# Substitutions at a minibinder interface

The target is a bacterial putative restriction endonuclease domain-containing protein.

Target sequence: MTRHRFSVEDFHRMVEAGILSEDDRVELLEGEVVELSPVGKRHMAAVKKLMDAFFPLQARRQALLQVQDPLRLSPDTEPQPDLAILRFREDFYAGKIPEAEDALLVIEVAESSLDYDLKVKLPLYAKAGVPEVWVVDLESRRVHVFRAPEGGAYRVAEAVEGGPLEALGLSIPLEEVLP

Starting binder sequence: MKTREDYEKEAFEIMAEVIREKGYDPDILKGIRFKREKRPGETDEEFRERVRKQAKEDAKTLMEILKDSEEKQ

Folding the sequences together gives this model.
Amino acid sequence: MTRHRFSVEDFHRMVEAGILSEDDRVELLEGEVVELSPVGKRHMAAVKKLMDAFFPLQARRQALLQVQDPLRLSPDTEPQPDLAILRFREDFYAGKIPEAEDALLVIEVAESSLDYDLKVKLPLYAKAGVPEVWVVDLESRRVHVFRAPEGGAYRVAEAVEGGPLEALGLSIPLEEVLP
Amino acid sequence: MKTREDYEKEAFEIMAEVIREKGYDPDILKGIRFKREKRPGETDEEFRERVRKQAKEDAKTLMEILKDSEEKQ
Repeated sequence: MTRHRFSVEDFHRMVEAGILSEDDRVELLEGEVVELSPVGKRHMAAVKKLMDAFFPLQARRQALLQVQDPLRLSPDTEPQPDLAILRFREDFYAGKIPEAEDALLVIEVAESSLDYDLKVKLPLYAKAGVPEVWVVDLESRRVHVFRAPEGGAYRVAEAVEGGPLEALGLSIPLEEVLP
Repeated sequence: MKTREDYEKEAFEIMAEVIREKGYDPDILKGIRFKREKRPGETDEEFRERVRKQAKEDAKTLMEILKDSEEKQ
């Protein structure tokens, strides 16, 4: 039995052909089509709060926020992070799919998906050189912060439980991220 | 009475059968929902035949995509 691994190009051709639809809620990870994690009310609220906290960067044209849309990490890996803070572009990415080199910060919000985000997606972000990743753990009410990607892992890892989060010139109280 | 989700599951199973017949692991379809609804007045048998015809066309397109990808390696 032959098992095929799809490229990002294959994935998009399946969408164009109607084999996949926007309602399929899938992403491509290392050539495999994988279902997105379920989204509950606390998850949705956390994403909205994160959008609010980071929106000043977009308002000042210092960055662009991308919410639950594709980020191309490699020819066979294109996840949909809950939030990506991208380098500013005048065309608002009308001319390209954002790539790992465009991402300043990637944020995953975990309610039931913590193991998946930490064990599956985080190494993929590290391999691609995404400079900083946050995993917001709604159950424990902490934010795991990962920096300094090297060799498929992050050299710096910390868990923030009570103090502010620091990124991109912003200091964000933890309560402004957690619902 | 079958729901929209029941018909989507049936469509997935038909596509998986076609993929398996071509020698591929149907697991490549993991996470894909084939949006198919029964038409007014259509019997279950008519629905299954229509969905199978569509699945064969989709499988042909998928095989062309896979063949093109393999040839580029």

All structures and binding effects described here were predicted by computation, and none was measured experimentally.

## Design 1: I65E

I65E, in the binder's second helix, ranked far lower than the starting design, which remained the reference (the best design so far). Ile65 had rested against target Asp10, Arg13 and Met14, whereas the glutamate variant could not be placed reliably. A carboxylate probably suited neither the nonpolar Met14 nor the acidic Asp10, even with Arg13 nearby.

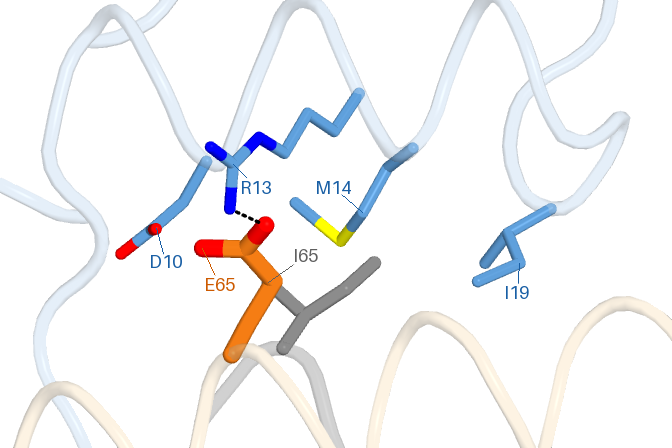
I65E near target Asp10, Arg13, Met14 and Ile19, with the old side chain gray, the new one orange and target residues blue. Only one of the repeated predictions is pictured each time, with dashes for its possible hydrogen bonds; a bond that most other predictions lack is treated as absent in the text.

## Design 2: E64K/L66I

The second-helix pair E64K/L66I greatly outperformed the reference in silico. Position 64 made no consistent contact before or after, and Ile66 lay against target His4 and Phe6 as leucine had. Binder Asp27 and Ile28 gained contacts with target Arg3, although binder Lys30 also brought a like charge near it. The β-branched isoleucine may have fitted the two rings better, but neither substitution was tested alone. Both were carried forward in the new reference.

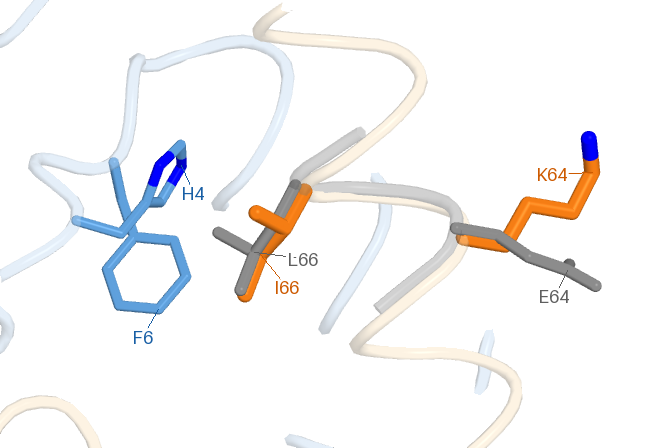
L66I and E64K, shown with target His4 and Phe6.

## Design 3: R20I/D58K

R20I/D58K, with one substitution in each helix, was predicted to be highly damaging and was discarded. Ile20 kept the contact with target Met1, while Lys58 stayed against target Ile19 and added a hydrogen bond to its backbone. In the binder's loop, Arg33 traded a backbone hydrogen bond to target Asp24 for a salt bridge with target Glu35, and Lys35 left target Asp23. These mixed changes did not clearly explain so large a drop.

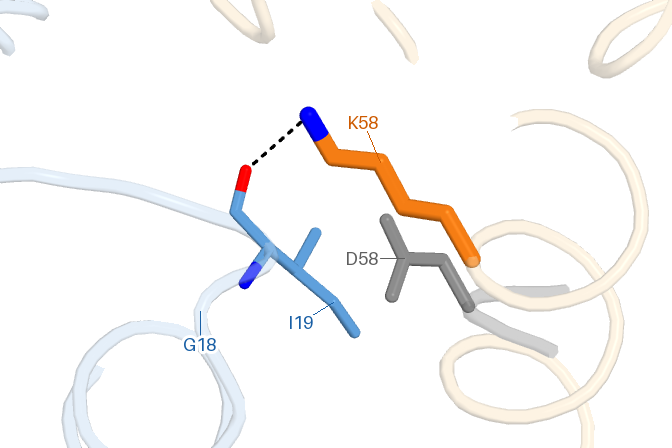
D58K beside target Gly18 and Ile19.

## Design 4: R20K

R20K, in the first helix, ranked about level with the reference, which was retained. Lysine touched target Met1 as arginine had, suggesting that either long, positively charged side chain could serve here.

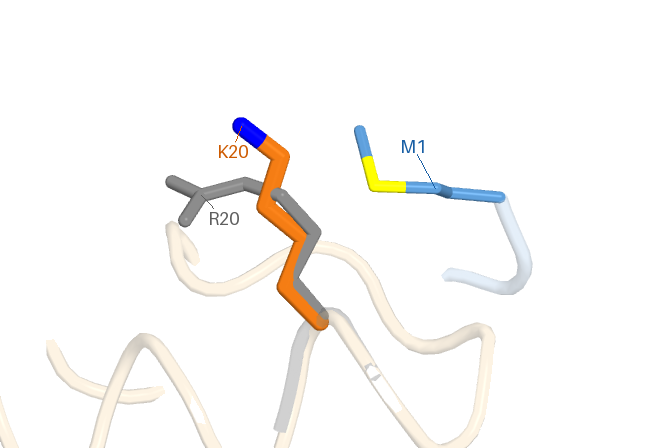
R20K beside target Met1.

## Design 5: I65E

Tried again, now alongside Lys64 and Ile66, I65E was expected to hurt severely and was dropped. The isoleucine's contacts with target Asp10, Arg13 and Met14 again gave way to an uncertain binding arrangement. The same result in two backgrounds strengthened the case for a nonpolar side chain here.

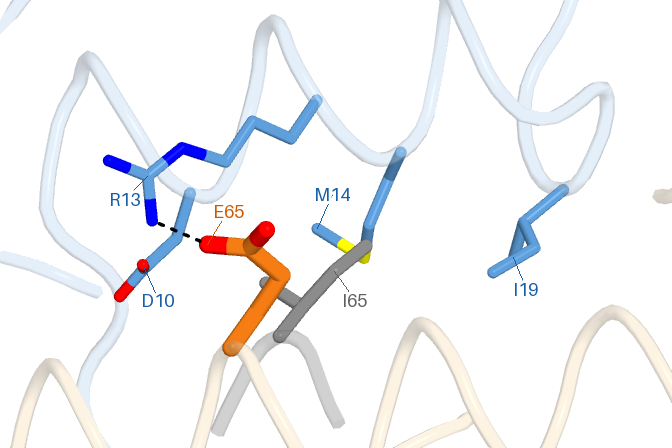
I65E with target Asp10, Arg13, Met14 and Ile19.

## Design 6: D58E

D58E was predicted to be tolerated, with no clear gain, so the reference kept Asp58. Both acids leaned on target Ile19. The extra methylene group preserved the charge and apparently added little to that contact.

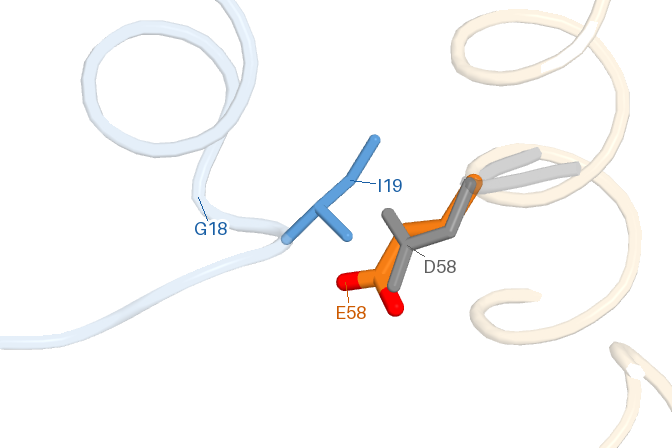
D58E next to target Gly18 and Ile19.

## Design 7: I66N

I66N underperformed heavily in silico and was not kept. Ile66 had covered target His4 and Phe6, but with asparagine no dependable complex emerged. Since leucine and isoleucine both supported an interface, the likely problem was a polar amide where the rings needed a hydrophobic partner.

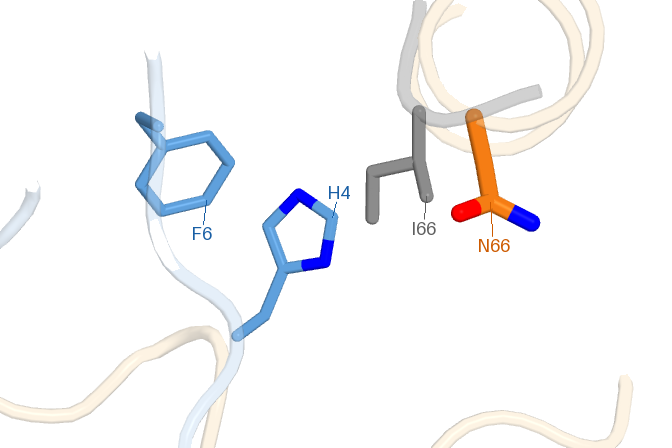
I66N with target His4 and Phe6.

## Design 8: K22E/F34I

Combining K22E in the first helix with F34I in the loop ranked lower, leaving the reference unchanged. Position 22 had no lasting target contact in either form, and Ile34 lost the marginal contact that Phe34 had made with target Ile19. Binder Arg33 and Lys35 shifted from target Asp24 and Asp23 to salt bridges with target Glu35 and Asp24, respectively. The loop may have settled less favorably, though the cost could not be assigned to either substitution.

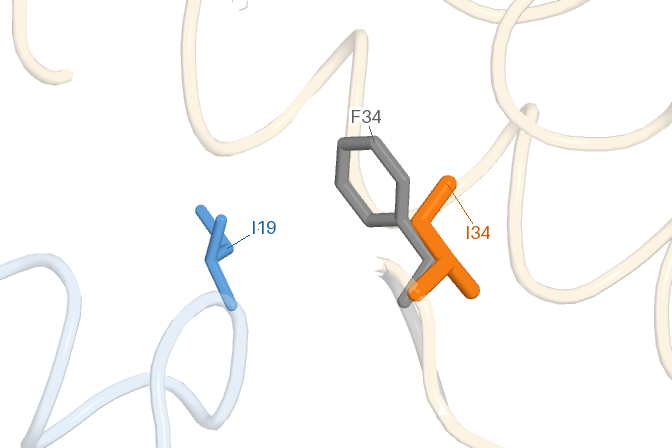
F34I, shown with target Ile19.

## Design 9: E70L

E70L, late in the second helix, made essentially no difference to the ranking and was not adopted. Leucine met target His4 as glutamate had, while binder Asp25 lost its packing against target Arg3. Extra hydrophobicity seemed to offer no net benefit here.

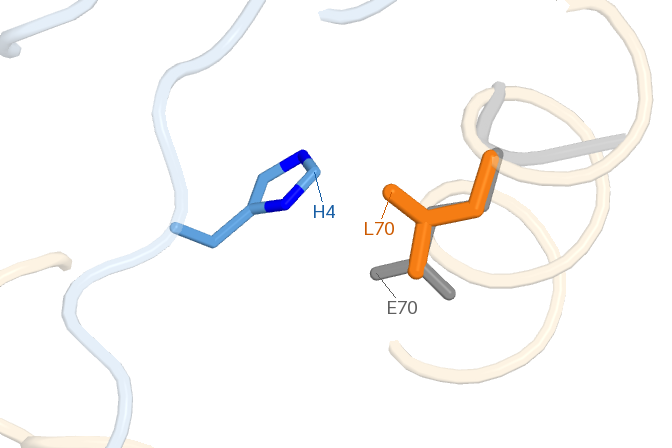
E70L beside target His4.

## Design 10: Y24A/D68E

Y24A/D68E, in the loop and second helix, ranked far lower and was set aside. Glu68 preserved the salt bridge from Asp68 to target Arg13. Tyr24, however, had lain across target Thr2 and His4, and alanine only grazed target Met1. The backbone hydrogen bonds from binder Gly23 and Asp25 to target Thr2 also disappeared. Loss of the aromatic ring, which may have held this loop in register, was the likelier cause, although it was not isolated.

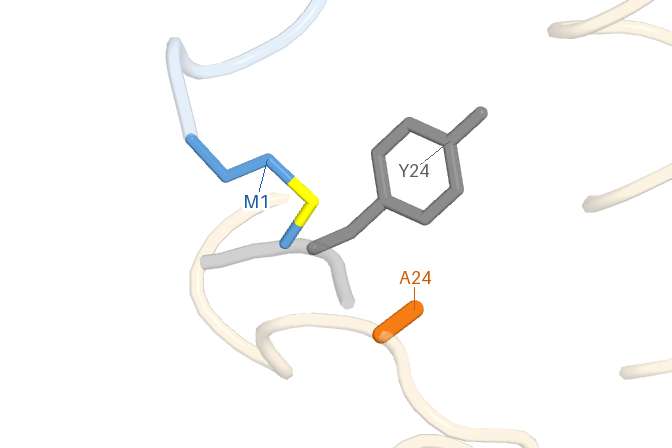
Y24A near target Met1, with the old binder overlaid on the new pose.

## Design 11: D25Q/K72E

D25Q/K72E, again in the loop and second helix, was expected to hurt considerably, so the reference stood. Gln25 kept the backbone hydrogen bond to target Thr2 and touched target Met1, but lost aspartate's salt bridge with target Arg3. Reversing the charge at position 72 moved its salt bridge from target Glu9 to target Arg13, which no longer paired with binder Asp68. Either disturbance of the charge pairing could have contributed.

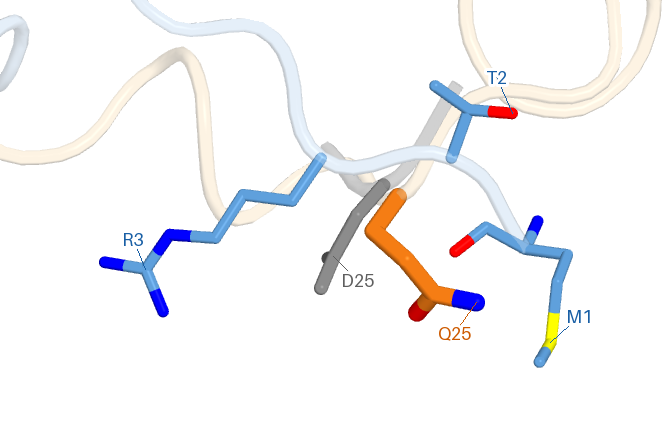
D25Q with target Met1, Thr2 and Arg3.

## Design 12: I28Q

The loop substitution I28Q was predicted to be advantageous and joined E64K/L66I in the new reference. Glutamine retained isoleucine's contacts with target Arg3 and Phe6, and also reached target His4, hydrogen bonding to its backbone. Its methylene groups probably maintained the packing while its amide satisfied a polar group. This apparently outweighed the contacts lost between binder Arg20 and target Met1 and between binder Asp27 and target Arg3. Binder Lys30 also no longer sat near that arginine, perhaps easing repulsion.

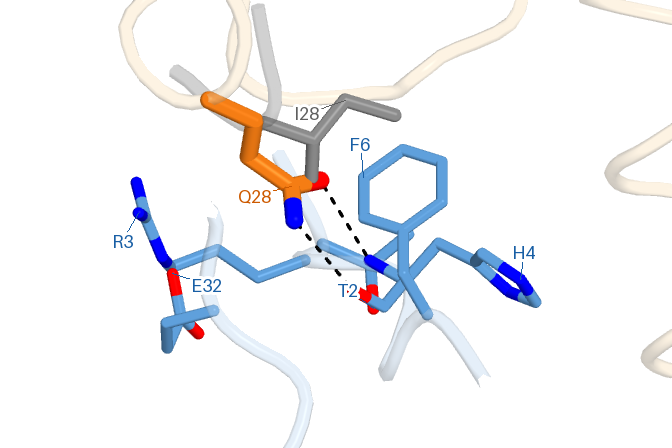
I28Q among target Thr2, Arg3, His4, Phe6 and Glu32.

## Design 13: F34R/D58I

F34R/D58I underperformed the new reference by a wide margin in silico and was discarded. Phe34 had only brushed target Ile19 and Asp24, whereas Arg34 contacted target Gly18 and hydrogen bonded to its backbone. Ile58 remained against target Ile19. Meanwhile, binder Gln28 lost target Phe6, and binder Lys35 lost its packing and salt bridge with target Asp23. The local gain may thus have come at the expense of the wider loop interface.

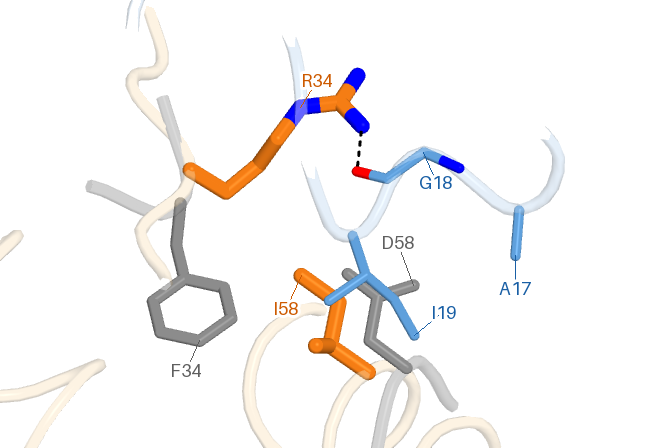
F34R and D58I with target Ala17, Gly18 and Ile19.

## Design 14: S69L

S69L, in the second helix, was predicted to be severely damaging, and serine was retained. Ser69 had hydrogen bonded to target Asp10, while the leucine variant had no trustworthy placement on the target. Leucine cannot form that side-chain bond, and its bulk probably crowded the carboxylate.

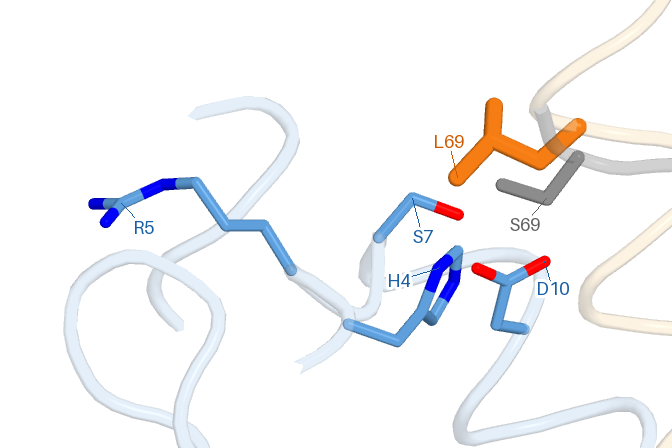
S69L with target His4, Arg5, Ser7 and Asp10.

## Design 15: Q28R

Q28R ranked lower than the reference and was not carried forward. Glutamine had contacted target Arg3, His4 and Phe6. Arginine instead lay along target Met1 and Thr2, hydrogen bonding to the Thr2 backbone while its own backbone paired with that of target His4. Binder Gly23 lost its hydrogen bond to target Thr2, and binder Tyr24 left target Thr2 and His4. The longer side chain seemed to displace useful neighbors.

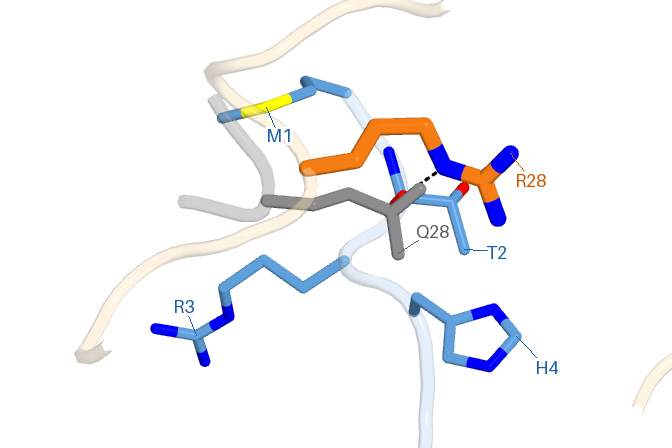
Q28R with target Met1, Thr2, Arg3 and His4, with the old binder overlaid on the new pose.

## The best design and what the predictions favored

Design 12, carrying I28Q/E64K/L66I, was the best overall. It ranked far higher than the starting binder, and its interface was predicted with confidence.

Final binder sequence: MKTREDYEKEAFEIMAEVIREKGYDPDQLKGIRFKREKRPGETDEEFRERVRKQAKEDAKTLMKIIKDSEEKQ

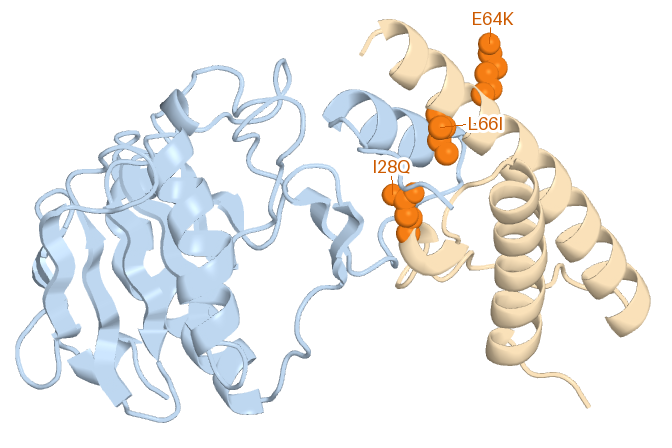
The final complex, with the target pale blue, the binder pale orange and the side chains changed by I28Q/E64K/L66I as orange spheres.

On the binder's second helix, the predictions favored hydrophobic side chains at position 65, against target Met14 and its neighbors, and at 66, against target His4 and Phe6. They also favored a small hydrogen bond donor at 69 facing target Asp10. Glutamate at 65, asparagine at 66 and leucine at 69 were the clearest choices to avoid, while R20K, D58E and E70L were tolerated.

In the binder's loop, glutamine at 28 was preferred to isoleucine or arginine, probably because it combined packing with a hydrogen bond without displacing its neighbors. Paired substitutions gave less direct support for an aromatic residue at 24 and for complementary charges: binder Asp25 with target Arg3, binder Lys35 with target Asp23, a binder acid at 68 with target Arg13, and binder Lys72 with target Glu9. Designs that gained contacts while breaking the loop's backbone hydrogen bonds to target Thr2 were disfavored.